Researcher: The target is a spore coat protein U domain-containing protein from Sphingomonadales, and the design is a 64-residue minibinder.

Target: MGQKSKGLSTGKADISGKVEVTYISFPFAPFVSVEYQVLGTPPGFELRNTINTSIGTAWIKGTNAIITSYDYNRAISPMVKDGHSLFAAYSMPVSKKVRLTLYGIKGLSAGSPDVEAGAMFSLTL

Starting design: QPPKPYIRFFPEPPPPANPPETRVIRGHRLIRFILRQKEKAENGEDVDVVDDDDDPEIYFHFPL

Co-folded model of the target and the binder:
Amino acid sequence: MGQKSKGLSTGKADISGKVEVTYISFPFAPFVSVEYQVLGTPPGFELRNTINTSIGTAWIKGTNAIITSYDYNRAISPMVKDGHSLFAAYSMPVSKKVRLTLYGIKGLSAGSPDVEAGAMFSLTL
Amino acid sequence: QPPKPYIRFFPEPPPPANPPETRVIRGHRLIRFILRQKEKAENGEDVDVVDDDDDPEIYFHFPL
């Protein structure tokens, strides 16, 4: 029905991508990443430019790891507030193909959630 | 040994609201990338400045 119009819709001049630089110096691996999207919005308006920046480090101990970062989310839309937050996670193997990650997020601004936490299992096929 | 810089490019769409699932998946994938480089270094394999060979994975996310 409406799914056949997935051609070149609003993204005639869309530019998106992520660049990540990681310096691996065991047991630490500091990193910085920038993710952004610049949309060529139709004359109907609604320009949506997003920039997500992360700076942090991983700490590796065997197959366990801790990752921490400061995350900045800047939406260039005047209707969206900037987000500032801290992210931390602990990653551990459960079995050969299953890994558990426990995480916490602390918002540092009104544009960010106050506190979030959870767990994630990953199954490697 | 001197640090080894890795520069990776991802032609991904941006996250819609940067939800917790996306952030924890992103952190997990970086950890997996770093662990792959550790394993390669321990095995004496070539230094890899372009490494995008992630295994397919299924994620189960449980927010608190």

How does it sit?

Modeller: All structures and binding effects here are computed predictions, not experimental measurements. The binder's first strand pairs with the target backbone from Lys18 to Ile24, and its second pairs along target Ala117 to Leu123. The helix between them lies across the target's sheet, where binder Arg23 forms a salt bridge with target Asp71.

Researcher: What happens with E12P and L30M?

Modeller: Predicted binding is essentially unchanged. In the binder's first strand, Pro12 settles against target Ser16, which Glu12 only grazes. In the helix, the longer Met30 keeps leucine's contact with target Phe31 and reaches Glu20 and Ile67. The starting design remains the current lead.

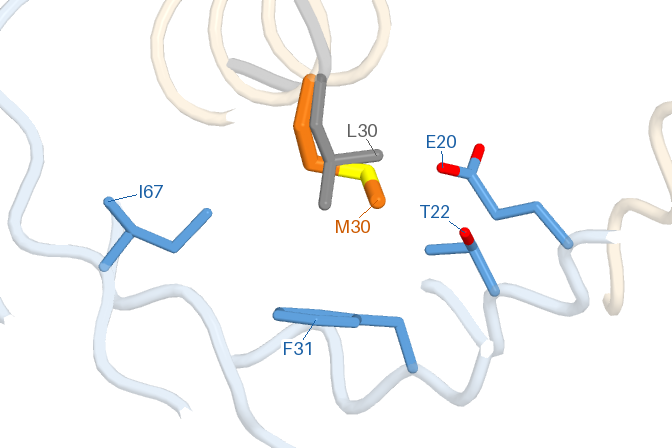
L30M near target Glu20, Phe31 and Ile67, with the old side chain gray, the new one orange and target residues blue. In every panel, a dashed line is a polar contact in that particular model; some don't hold up in repeat predictions, and the text doesn't count them.

Researcher: And P5L with Q37V?

Modeller: This mutant ranks higher and becomes the current lead. Binder Leu5 extends proline's contact with target Tyr23 to Val21, while Val37 in the helix touches target Phe26 as well as Ile24. Both plausibly bury more hydrophobic surface, but their contributions cannot be separated.

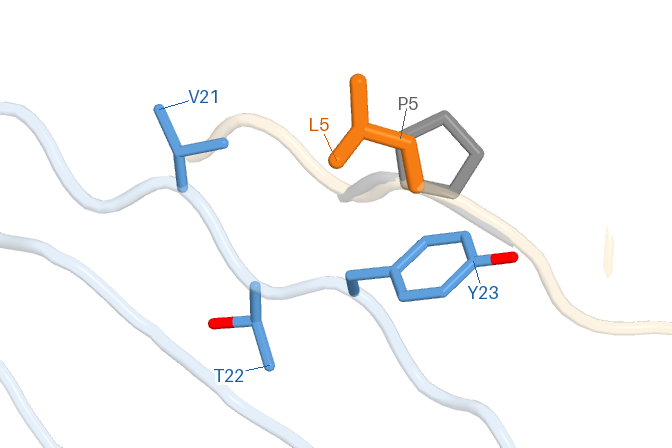
P5L beside target Val21, Thr22 and Tyr23.

Researcher: With those carried forward, what about P11Y and E57A?

Modeller: The ranking hardly moves. Binder Tyr11, like proline, only brushes target Ser16. In the second strand, Ala57 gives up glutamate's packing and its hydrogen bond to target Thr124, suggesting these are dispensable.

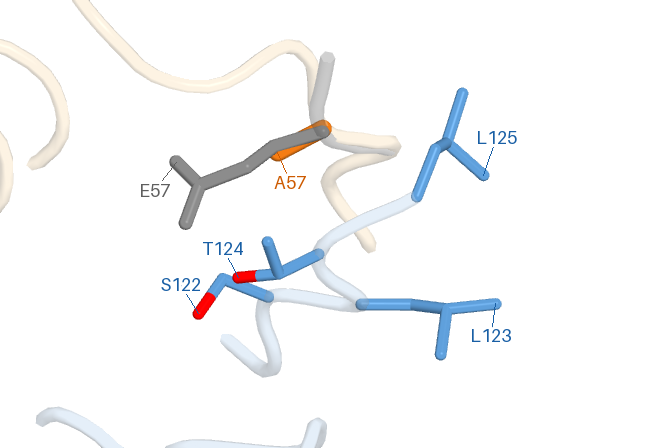
E57A beside target Leu123, Thr124 and Leu125.

Researcher: How do R32Y and L35M fare in the helix?

Modeller: Predicted binding is reduced. Binder Tyr32 keeps the hydrogen bond to target Thr124 and adds contact with Arg99, while Met35 meets target Ile60, Thr63 and Asn64 where leucine has little contact. However, the binder's Asp55–Pro56 loop releases target Thr124 and Leu125, which may outweigh those gains.

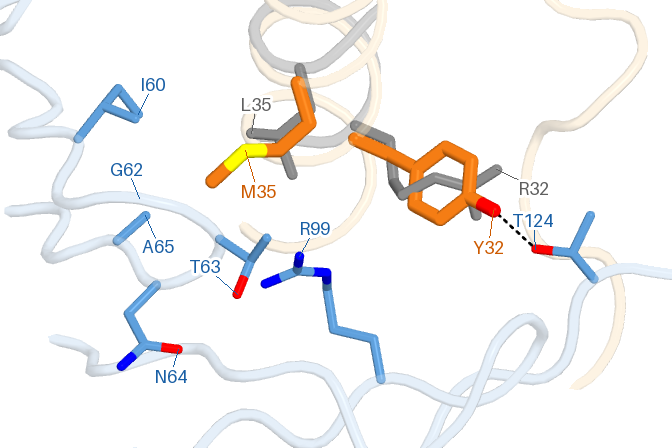
R32Y and L35M near target Ile60, Thr63, Asn64, Arg99 and Thr124.

Researcher: What about Y6Q and F60L, one in each strand?

Modeller: They rank below the current lead. Both preserve backbone pairing, and binder Gln6 still touches target Ile24. Leu60 shifts from target Phe121 to Leu123, and binder Leu5 and Val37 lose their added contacts. Removing either aromatic ring could be responsible.

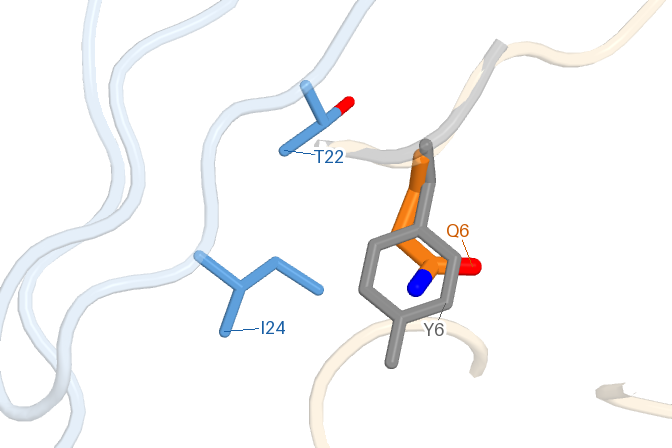
Y6Q beside target Thr22 and Ile24.

Researcher: And I58T with F62M, both in the second strand?

Modeller: Predicted binding holds about steady. Binder Thr58 loses isoleucine's contact with target Leu125 but stays paired with Leu123. Met62, still hydrophobic, covers target Phe121 as phenylalanine does and also touches Ala119.

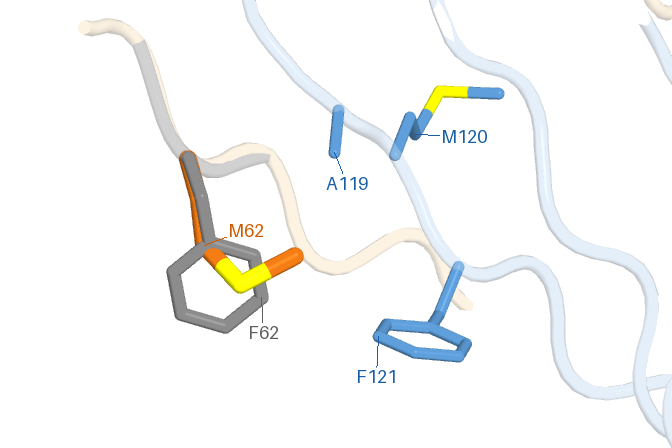
F62M beside target Ala119, Met120 and Phe121.

Researcher: Suppose I58T comes with H28F instead?

Modeller: That mutant ranks lower. Binder Thr58 again loses target Leu125, but is tolerated in the previous mutant, so suspicion falls on the helix. Phe28 touches the same target residues as histidine, Arg99, Met120 and Ser122. A larger, nonpolar ring may suit this partly polar pocket less well, though the contacts do not establish that.

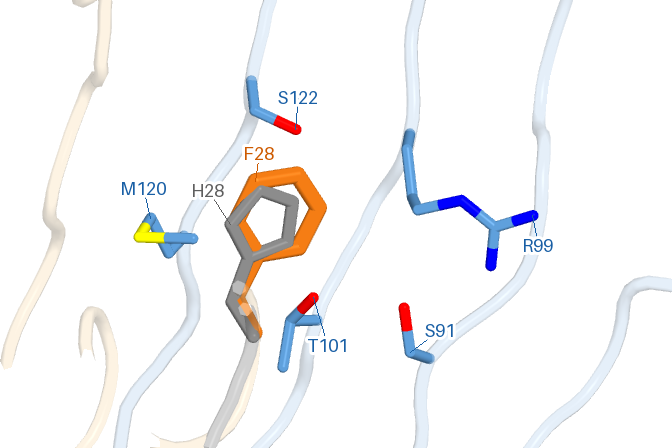
H28F near target Arg99, Met120 and Ser122.

Researcher: What do I25E and L30R do?

Modeller: They reduce predicted binding. Binder Arg30 stays against target Phe31 and gains a salt bridge to Glu20 and a hydrogen bond to Ser33. But Glu25 abandons target Met120, and binder Pro20 loses its packing. Placing charges at these hydrophobic contacts may cost more than the new bonds return.

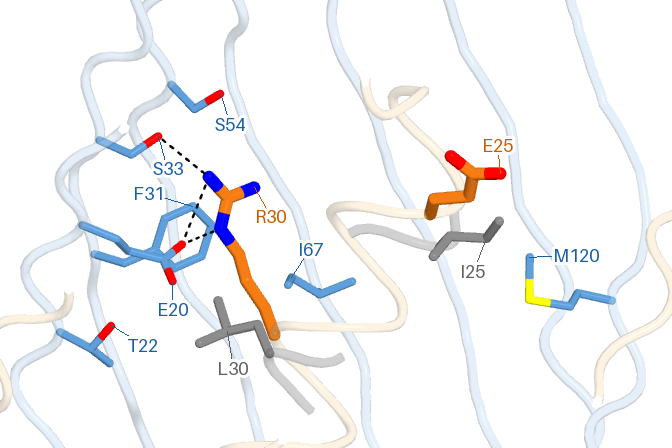
I25E and L30R with target Glu20, Phe31, Ser33 and Met120.

Researcher: How about I58K and L64K?

Modeller: Predicted binding is about the same. Binder Lys58 loses target Leu125, and the terminal Lys64 stays against target Ala117. Both keep their backbone hydrogen bonds, which probably matter more here than the side chains.

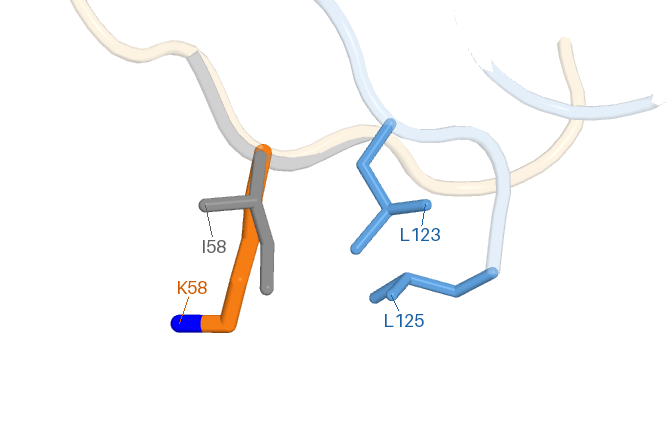
I58K beside target Leu123 and Leu125.

Researcher: And P19S with L30N in the helix?

Modeller: This mutant ranks far lower, and its position on the target is too uncertain to read contacts. Binder Pro19 has no stable target contact to lose, whereas Leu30 rests on target Phe31. A short, polar asparagine may suit that spot poorly, although losing proline could also affect the fold.

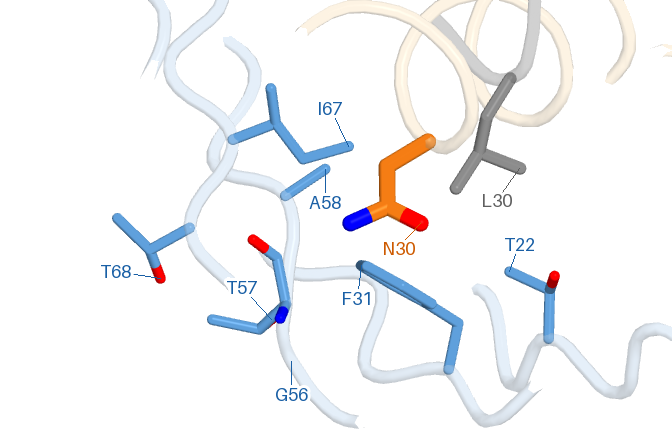
L30N laid onto the earlier design's pose, near target Thr22, Phe31 and Ile67.

Researcher: What about R23Q with R32Y?

Modeller: Predicted binding is reduced. Binder Gln23 keeps contact with target Phe87 and Ile105, but its neutral amide replaces the salt bridge to Asp71 with a hydrogen bond. Tyr32 again meets target Arg99, and binder Asp55 again leaves target Thr124. Both Tyr32 mutants rank lower, so the lost charge pair cannot take all the blame with certainty.

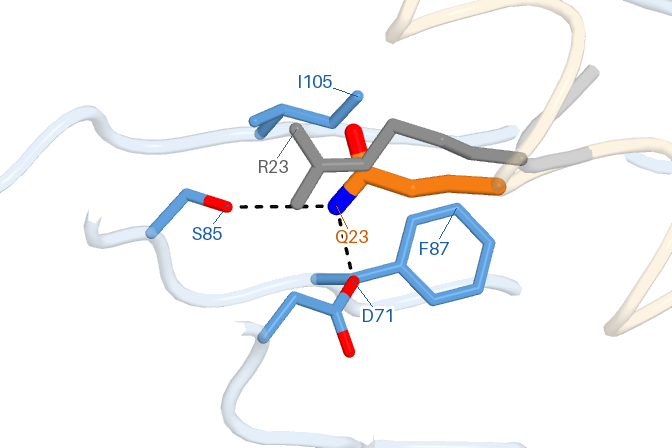
R23Q near target Asp71, Ser85, Phe87 and Ile105.

Researcher: And E12L with P63R, at the strand ends?

Modeller: The pair ranks lower. Binder Leu12 makes fuller contact than glutamate, reaching target Ser16, Gly17 and Glu35. Arg63 meets target Glu116, which proline does not, while binder Pro20 loses Glu116, Tyr103 and Ile105. That loosening at the start of the helix may be the cost.

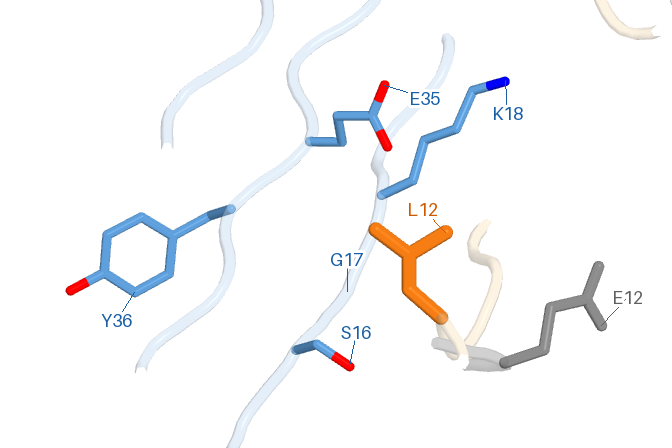
E12L near target Ser16, Gly17 and Glu35.

Researcher: What comes of I7V and R32E?

Modeller: Predicted binding barely changes. Binder Val7, still branched and hydrophobic, keeps target Val21. Glu32 drops arginine's hydrogen bond to target Thr124, so that bond appears optional.

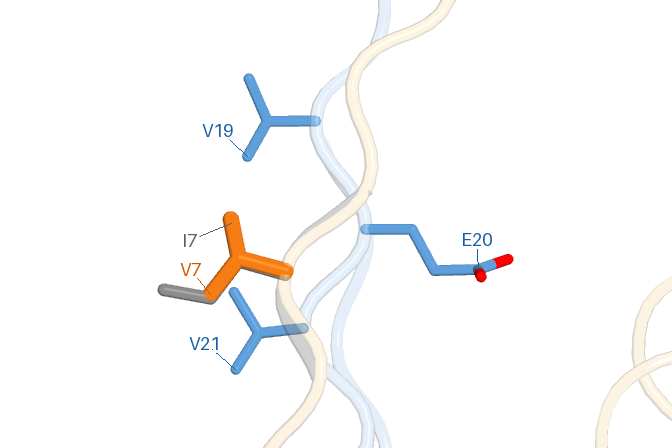
I7V beside target Val19, Glu20 and Val21.

Researcher: How do I25V and Y59F compare?

Modeller: They rank about level with the current lead. Binder Val25 retains target Met120, and Phe59 retains Met120 and Ser122. The smaller hydrophobe seems sufficient, and the tyrosine hydroxyl unnecessary.

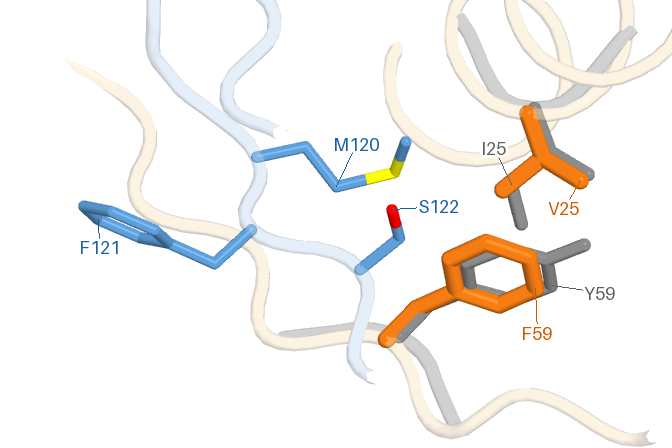
I25V and Y59F near target Met120, Phe121 and Ser122.

Researcher: And L30R with Y59H?

Modeller: Predicted binding is sharply reduced, with no reliable placement. Binder position 30 gains a charge beside target Phe31, and position 59 gets a smaller, more polar ring beside target Met120. Either could weaken hydrophobic packing.

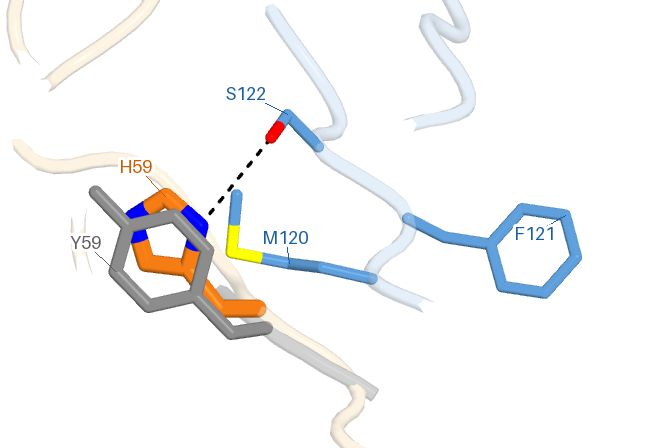
Y59H near target Met120, Phe121 and Ser122.

Researcher: What about Y6R and E57R?

Modeller: This mutant ranks far lower, also without a trustworthy pose. In the current lead, binder Tyr6 covers target Ile24 and Glu57 bonds to target Thr124. Since alanine is tolerated at 57 and both mutants lacking Tyr6 rank lower, the ring may matter, though arginine could be disruptive at either site.

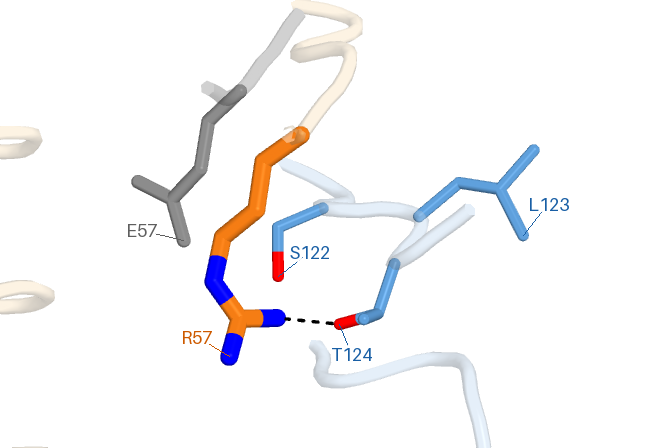
E57R near target Ser122, Leu123 and Thr124.

Researcher: And P11I with R26Q?

Modeller: Predicted binding is improved, making this the current lead. Binder Ile11 rests on target Ile15, whereas proline only grazes Ser16. In the helix, Gln26 surrenders the salt bridge to target Glu35 but removes a positive charge near target Lys18. Either hydrophobic packing or less repulsion could help. Binder Glu12 also pairs with the backbone of target Ser16, but that occurs in the P11Y mutant without a gain.

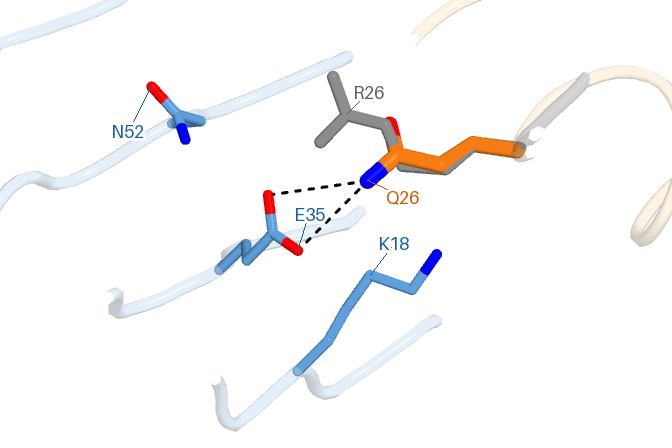
R26Q near target Lys18, Glu35 and Asn52.

Researcher: Which design is best overall?

Modeller: The one carrying P5L, P11I, R26Q and Q37V. It ranks far above the start, with a confidently predicted interface.

Final design: QPPKLYIRFFIEPPPPANPPETRVIQGHRLIRFILRVKEKAENGEDVDVVDDDDDPEIYFHFPL

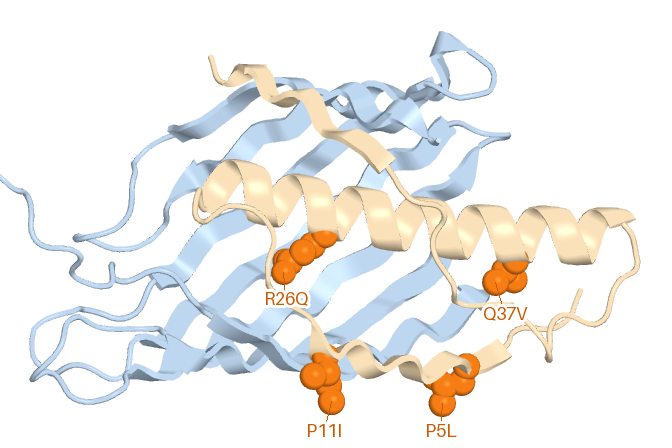
The final complex, with the target pale blue, the binder pale orange and side chains that differ from the start as orange spheres.

Researcher: What does this target want from a binder?

Modeller: The predictions favor backbone pairing along both target strands, backed by hydrophobic side chains. On the binder's first strand, that means Leu5 and isoleucine or valine at 7 against target Val21, Tyr6 against Ile24, and Ile11 against Ile15. On the second, it means tyrosine or phenylalanine at 59 against target Met120, with Phe60 and phenylalanine or methionine at 62 against Phe121.

In the helix, they favor isoleucine or valine at 25 for target Met120, leucine or methionine at 30 for Phe31, and Val37 for Ile24 and Phe26. Polar needs are selective: binder Arg23 facing target Asp71 and His28 near Ser122 look worth keeping, while neutral Gln26 is accommodated. Binder positions 58 and 64 accept lysine.

The predictions argue against polar or charged replacements at binder positions 6, 25, 30 and 59, tyrosine at 32, and added contacts that come with loosening elsewhere. Because the mutations come in pairs, each single-position preference remains an inference.